Redesigning a three-helix minibinder against a winged helix transcriptional regulator

The surface this binder covers is built from strands and loops, and its character is mixed. Arginines and lysines give it positive charge, while a tyrosine, a valine, prolines and alanines offer greasy places to pack. It belongs to a winged helix family transcriptional regulator from Erysipelotrichaceae, a member of a fold family best known for binding DNA. The binder is a 68-residue minibinder with three helices. Everything below, structures and binding effects alike, was calculated; nothing was measured at the bench.

Target sequence: MMTNYPSKSRYVALEGAIVYDSQTQTIRTPKTIVALTPSERRIVRRLVENQGEVVSREQLMLDLWNTSEYIGEGTLTTHISRLRRKLKRQIGCGLIQTVKGKGYKLPKR

Starting binder sequence: QQQEEEEEARRLIRRRLRRMPGLSAEEKMEALMEMFERRGAKAFSDAEIAVMFAFIDLLKEKIRREQQ

Here is the predicted structure of the unmutated complex.
Amino acid sequence: MMTNYPSKSRYVALEGAIVYDSQTQTIRTPKTIVALTPSERRIVRRLVENQGEVVSREQLMLDLWNTSEYIGEGTLTTHISRLRRKLKRQIGCGLIQTVKGKGYKLPKR
Amino acid sequence: QQQEEEEEARRLIRRRLRRMPGLSAEEKMEALMEMFERRGAKAFSDAEIAVMFAFIDLLKEKIRREQQ
Repeated sequence: MMTNYPSKSRYVALEGAIVYDSQTQTIRTPKTIVALTPSERRIVRRLVENQGEVVSREQLMLDLWNTSEYIGEGTLTTHISRLRRKLKRQIGCGLIQTVKGKGYKLPKR
Repeated sequence: QQQEEEEEARRLIRRRLRRMPGLSAEEKMEALMEMFERRGAKAFSDAEIAVMFAFIDLLKEKIRREQQ
């Protein structure tokens, strides 16, 4: 391998002029900073870490509730829907794609 | 290495800002925002993004203080 340490930049490019700020755990443009709730931060961090790839519902439920209990599938859908709506409202783009039957992803750069 | 990349990005952005003599802090901030919005985040290196947002945020604070 050429390097053993992947570079971890503070800002991760998303769609258009939108970036994830890994230091503050916010999504932002030059003009707007979208604050995230603790649950939203866990969702976004996982999706950004796997940008371009599908993250399963099971993985996101584990991140959110750190539990083997099946309590979150309908609740996960609600969290994703509300987050997508907040993002569309505040920065004009919902960012998160649903991959039916599999999970969710953020588009790759 | 990251520090060197950020210092180079800082020099390039300052050079671009010097091409805009006489602009207020607000006008410089708007020019940086417009460049970023027009080209998109993927057009810039990680270091350039960090420096551009640092300058934008600094200029926002300068403008806020001047309006007090």

In the starting model, helices 2 and 3 of the binder and the loop between them did most of the work. Binder Phe53, on helix 3, packed against target Tyr11, Val19, Arg28, Thr29 and Pro30. Nearby, binder Asp57 formed a salt bridge with target Arg28. On helix 2, Met33, Phe36 and Glu37 lay over target Ala17, Pro30 and Lys31. In the loop, Ala41 packed on target Ala13 and paired backbone to backbone with target Gly16. Each round below mutated the working design, meaning the best predicted binder so far.

With p.Glu37Ile, on helix 2, binding was predicted to improve, and the mutation was carried forward. Glu37 had packed on target Ala17 and Pro30; Ile37 kept both and added Lys31. A greasy side chain probably suits the alanine and proline better than a charged one.

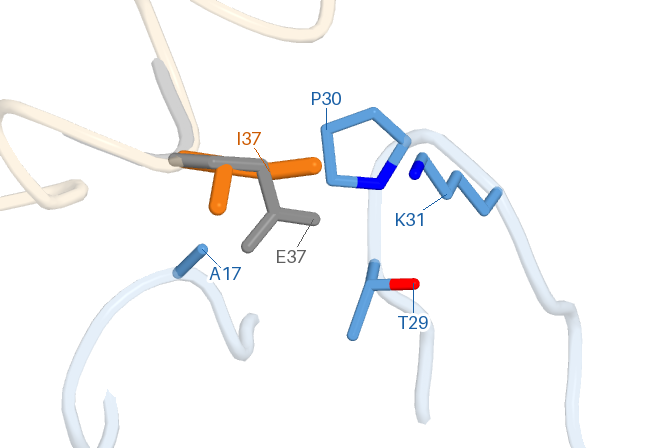
Close-up of p.Glu37Ile, with the old side chain in gray, the new one in orange and target Ala17, Thr29, Pro30 and Lys31 in blue. Here and below, any dashes link polar atoms that lie close in one sampled model; only those that persist from model to model count as bonds in the text.

Our model suggested that p.Met33Gln with p.Ala50Phe enhanced recognition of the target, and both entered the working design. On helix 2, Gln33 still packed on target Pro30 and Lys31 and added a side-chain hydrogen bond to the backbone of Pro30. On helix 3, Phe50 reached Arg10 as well as Tyr11, where Ala50 had met only Tyr11. Binder Glu34 also gained a salt bridge with target Lys31. The larger contact area and added polar bonds may both have helped, but the two mutations were not separated.

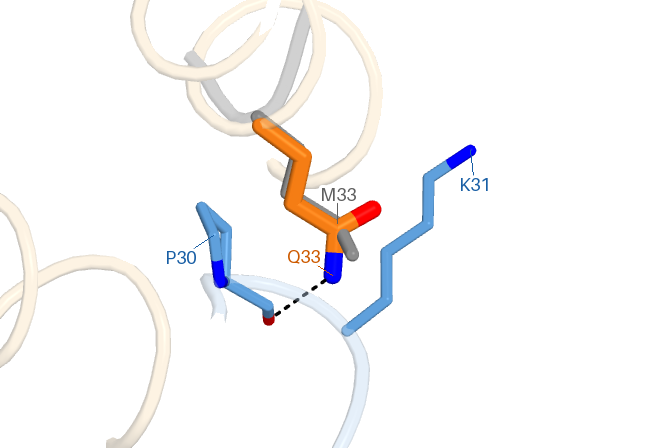
Close-up of p.Met33Gln, with target Pro30 and Lys31.

The p.Gln2Thr and p.Gln33Trp variant looked, in prediction, like a far worse binder than the working design, which stayed as it was. Gln2, on helix 1, had made only slight contact with target Ser7, whereas Gln33 held Pro30 and Lys31. The variant's modelled placement was too uncertain to read contacts from. Bulky tryptophan may fit poorly at position 33, though the paired change leaves that open.

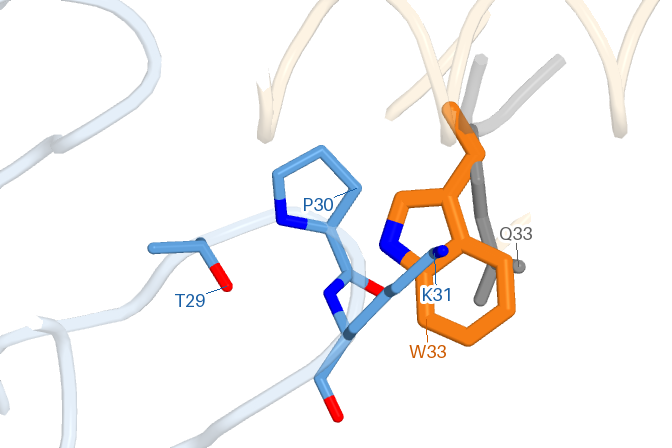
Close-up of p.Gln33Trp laid onto the earlier design's pose, with target Thr29, Pro30 and Lys31.

The pair p.Phe50Thr and p.Ile56Val, both on helix 3, was predicted to be detrimental to binding relative to the working design, and was dropped. Phe50 had packed on target Arg10 and Tyr11; the smaller Thr50 only grazed them. Position 56 touched Pro30 lightly before and after. Lost bulk at position 50 is the likelier cause.

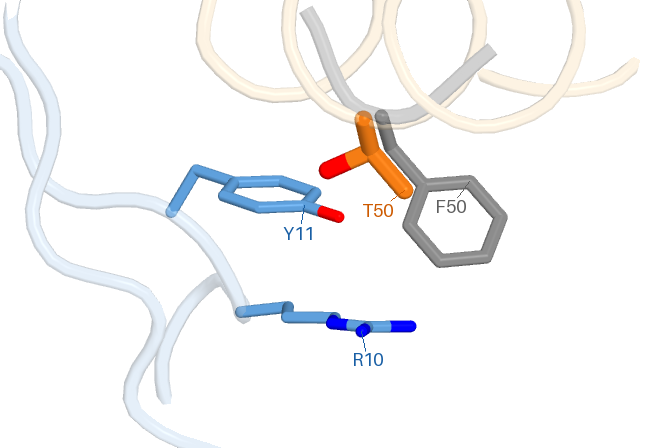
Close-up of p.Phe50Thr, with target Arg10 and Tyr11.

With p.Gln3Ala, on helix 1, predicted binding held steady, and the working design was left unchanged. Neither side chain had a lasting contact with the target, which fits the lack of effect.

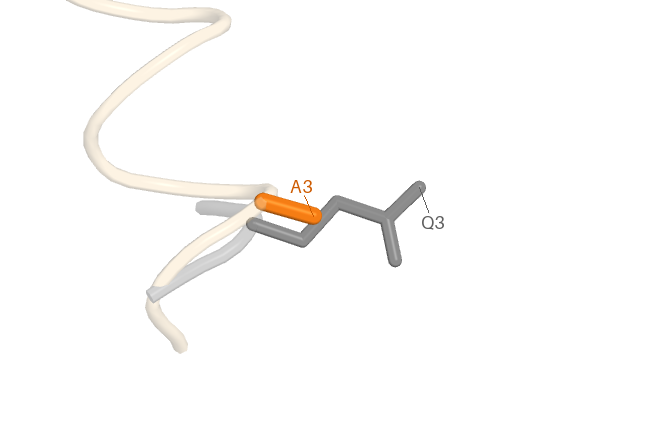
Close-up of p.Gln3Ala, where no target residue lies close enough to be drawn.

Our model suggested that p.Gln2Val with p.Ile37Val hindered recognition of the target, so neither was kept. Position 2 still touched only Ser7, and weakly. On helix 2, Val37 held target Ala17 and Pro30 but lost Lys31, and the salt bridge from binder Glu34 to Lys31 disappeared too. Valine is smaller than isoleucine, which may explain the shorter reach.

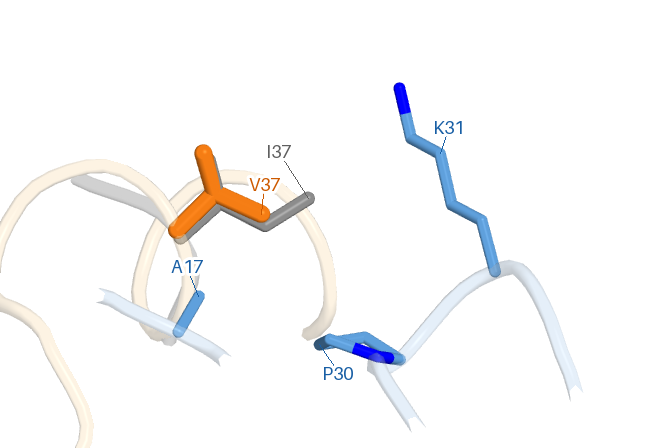
Close-up of p.Ile37Val, with target Ala17, Pro30 and Lys31.

The p.Gln33Thr and p.Phe50Met variant looked like a far worse binder in the predictions, and the working design stood. Thr33 still packed on target Pro30 and Lys31 but lost the hydrogen bond to the Pro30 backbone. Met50 lost Arg10 and kept only a light touch on Tyr11. The Glu34 salt bridge with Lys31 went as well. Both positions lost contact, so the blame cannot be divided.

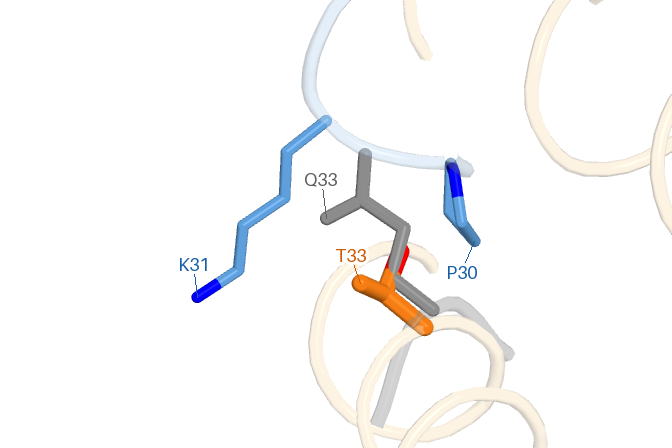
Close-up of p.Gln33Thr, with target Pro30 and Lys31.

The trio p.Gln2Phe, p.Gln3Ala and p.Asp46Thr was predicted to be detrimental to binding relative to the working design, and was set aside. Phe2 now packed on target Pro6, position 3 still had no steady contact, and Thr46, on helix 3, kept both the hydrogen bond and the packing that Asp46 had made with Ser9. These contacts do not explain the decline. Losing aspartate's negative charge near a basic surface is one possibility.

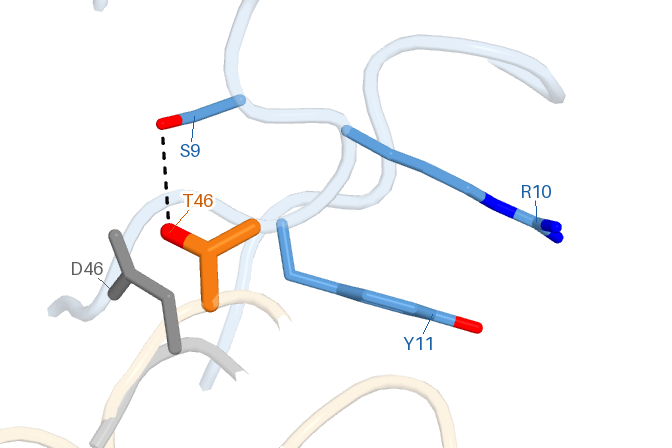
Close-up of p.Asp46Thr, with target Ser9, Arg10 and Tyr11.

With p.Asp46Tyr, binding was predicted to weaken, and the aspartate stayed. Tyr46 still packed on target Ser9 but without the hydrogen bond, and the salt bridge between binder Glu34 and target Lys31 was lost. Tyrosine adds size but cannot supply aspartate's negative charge, a likely handicap here.

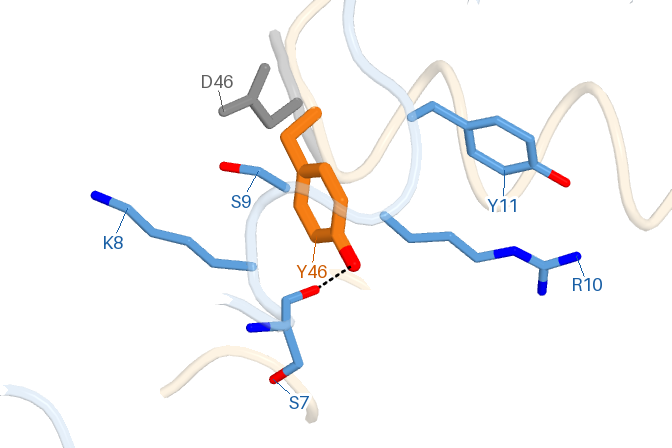
Close-up of p.Asp46Tyr, with target Ser7, Lys8, Ser9, Arg10 and Tyr11.

Our model suggested that p.Glu6Leu, p.Asp46Thr and p.Glu48Gln together hindered recognition of the target, and none was adopted. Leu6, on helix 1, gained packing on target Tyr5, while Thr46 gave up Ser9 for Pro6. Position 48, on helix 3, had no steady contact either way. All three mutations removed negative charge, which may have cost attraction to this basic target.

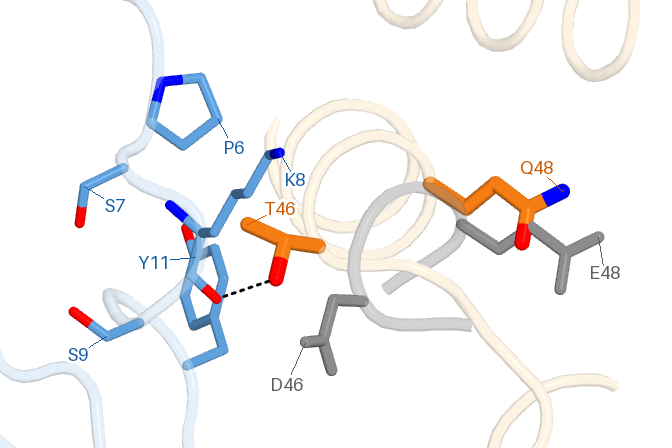
Close-up of p.Asp46Thr and p.Glu48Gln, with target Pro6, Ser7, Lys8, Ser9 and Tyr11.

The p.Gln2Phe, p.Glu6Leu and p.Phe50Gln variant looked, in prediction, like a better binder than the working design, and replaced it. Phe2 packed on target Lys8 and Ser9, where Gln2 had only brushed Ser7. Gln50 kept Tyr11 and exchanged its packing on Arg10 for a side-chain hydrogen bond to that residue's backbone. Leu6 found no steady contact, and Asp46 lost its hydrogen bond to Ser9. The new contacts at positions 2 and 50 plausibly outweighed that loss, but no single mutation can be credited.

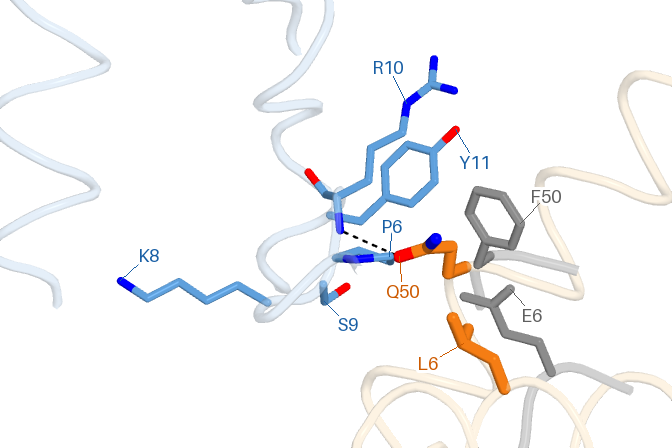
Close-up of p.Phe50Gln and p.Glu6Leu, with target Pro6, Lys8, Ser9, Arg10 and Tyr11.

The pair p.Gln3Ala and p.Gln50Asn was predicted to be detrimental to binding relative to the new working design, and was not carried forward. Ala3 lost Gln3's slight contact with target Tyr5 and Pro6. Asn50 kept the bond to the Arg10 backbone and the packing on Tyr11, and even added a hydrogen bond to Ser9. The contacts at position 50 therefore give no clear reason for the decline.

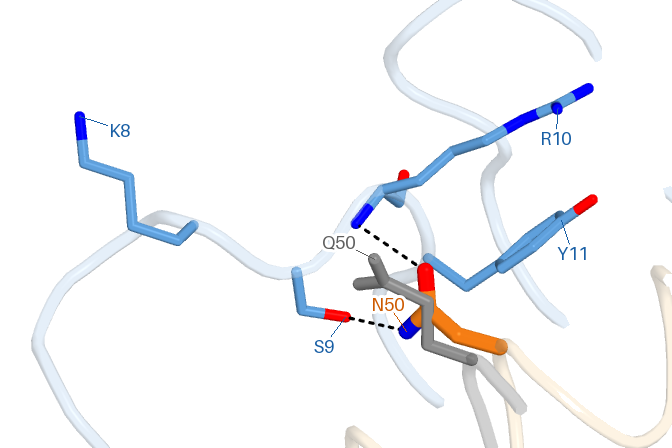
Close-up of p.Gln50Asn, with target Lys8, Ser9, Arg10 and Tyr11.

With p.Phe53Trp, on helix 3, binding was predicted to weaken, so phenylalanine remained. Trp53 packed on the same five target residues: Tyr11, Val19, Arg28, Thr29 and Pro30. Elsewhere, Phe2 lost Lys8 and Ser9, and Gln33 lost its packing on Lys31. There were gains too: the Phe44 backbone bonded to Arg109, Ile49 packed on Ala13 and Gln50 on Ser9. The larger ring may have unsettled contacts farther away.

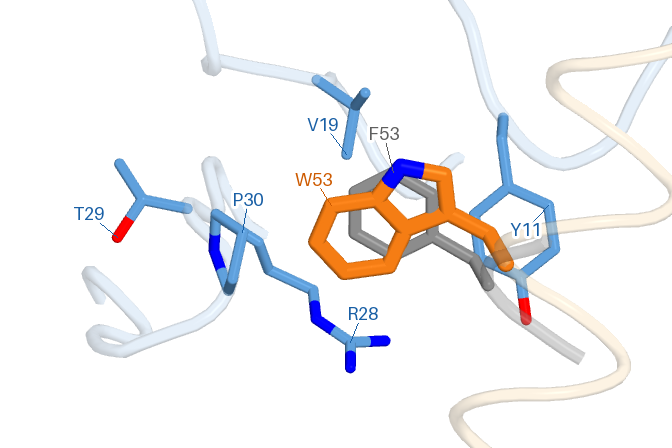
Close-up of p.Phe53Trp, with target Tyr11, Val19, Arg28, Thr29 and Pro30.

Our model suggested that p.Gln50Arg hindered recognition of the target, and the glutamine was retained. Arg50 packed on target Arg10 but lost the hydrogen bond to its backbone and the packing on Tyr11; Phe2 also lost Ser9. Setting one arginine against another is probably unfavorable, since like charges repel.

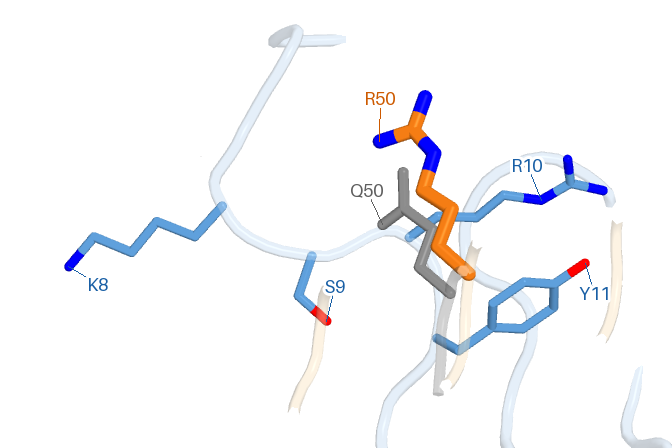
Close-up of p.Gln50Arg, with target Lys8, Ser9, Arg10 and Tyr11.

The p.Gln3Asn and p.Phe53Ser variant looked like a far worse binder in the predictions, and was rejected. Gln3 had made only slight contacts, while Phe53 packed on five target residues. The model could not place this variant reliably, so its new contacts are unknown. Small, polar serine probably cannot replace a large aromatic ring there.

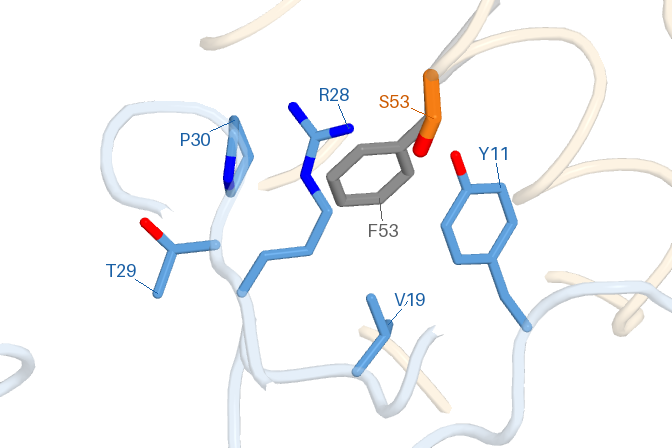
Close-up of p.Phe53Ser laid onto the earlier design's pose, with target Tyr11, Val19, Arg28, Thr29 and Pro30.

The pair p.Phe2Trp and p.Gln3Trp was predicted to be neutral for binding relative to the working design, which was kept. Trp2 held target Lys8 and Ser9 and added Ser7, while Trp3 lost the light contacts with Tyr5 and Pro6. One aromatic residue replacing another at position 2 may explain why little changed.

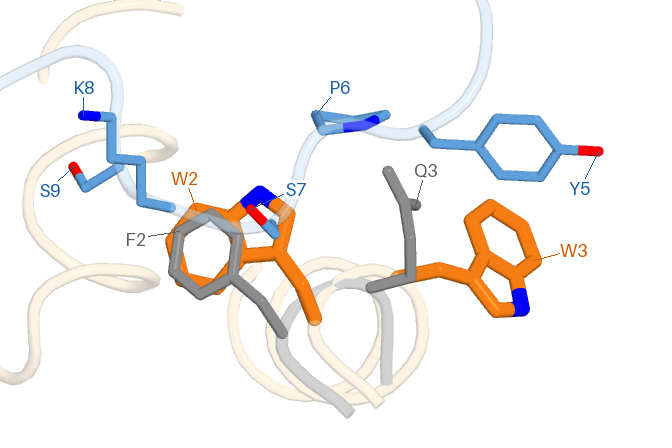
Close-up of p.Phe2Trp and p.Gln3Trp, with target Tyr5, Pro6, Ser7, Lys8 and Ser9.

With p.Gln3Asn, p.Gly40Ser and p.Ala41Met, binding was predicted to weaken greatly, and the working design stood. Met41 packed on target Gly16 and Ala17 and its backbone bonded to Arg109, but Ala41's packing on Ala13 and backbone pairing with Gly16 were gone. Positions 3 and 40 lost their slight contacts, Phe2 lost Lys8 and Ser9, and Ile37 lost Ala17. New contacts to Arg109 from Phe44 and Ile49, and a salt bridge from Asp57 to Arg10, did not make up for this. The bulkier loop side chains may have forced the binder to shift.

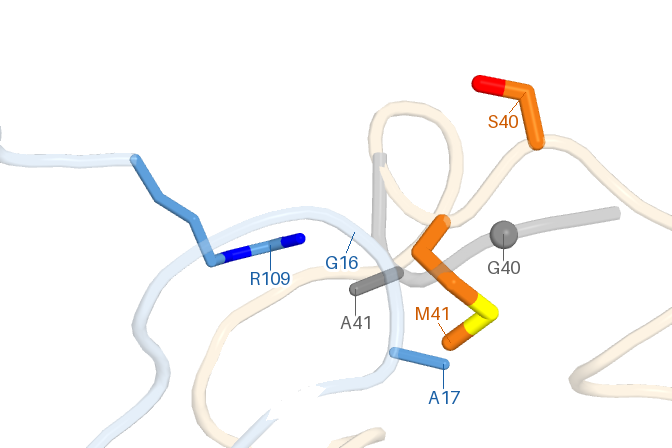
Close-up of p.Ala41Met and p.Gly40Ser, the old binder laid onto the new pose, with target Gly16, Ala17 and Arg109.

The best design overall was therefore the one carrying p.Gln2Phe, p.Glu6Leu, p.Met33Gln, p.Glu37Ile and p.Ala50Gln relative to the start. It was predicted to bind far better than the starting design, with a confidently modelled interface.

Final binder sequence: QFQEELEEARRLIRRRLRRMPGLSAEEKMEALQEMFIRRGAKAFSDAEIQVMFAFIDLLKEKIRREQQ

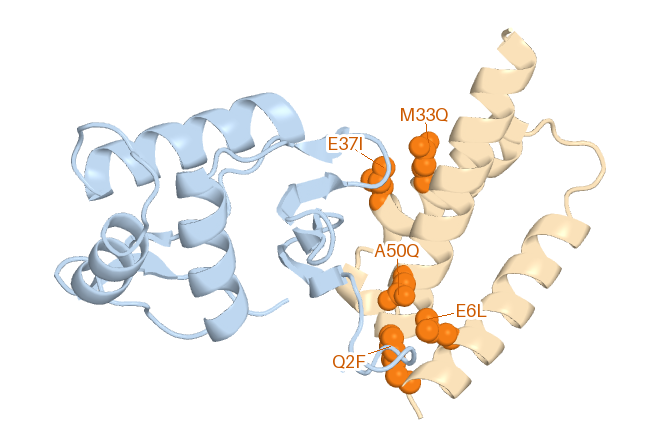
The whole final complex, with the target in pale blue, the binder in pale orange and the side chains that differ from the start as orange spheres.

The predictions favor a binder that fills this target's greasy patches and answers its positive charge. The center belongs to Phe53, over target Tyr11, Val19, Arg28, Thr29 and Pro30: tryptophan alone was predicted to be worse, and serine, in a pair, far worse. Beside it, position 37 favors a greasy side chain of isoleucine's size over target Ala17, Pro30 and Lys31; valine fell short, though with a companion mutation. Position 33 favors glutamine, which packs and also bonds to the Pro30 backbone. Threonine and tryptophan did poorly there, again in company.

Position 50 favors glutamine, bonded to the Arg10 backbone and packed on Tyr11. Arginine was worse by itself, so positive charge is best avoided there. Asparagine, threonine and methionine also lost ground, but in combinations. Aspartate suits position 46, where tyrosine alone was worse and threonine failed twice in company; in the final model it forms a salt bridge with target Arg109. Asp57 does the same with Arg28, though it was never varied.

An aromatic residue at position 2 looks useful against Lys8 and Ser9, while position 3 appears tolerant, at least of alanine in the earlier design. The loop at Gly40 and Ala41 is best kept small, to preserve the backbone pairing with Gly16, although that lesson rests on one combined round. What to avoid, then, is bulk in the tight loop, small polar residues in the greasy center, and needless loss of negative charge facing the target's arginines and lysines.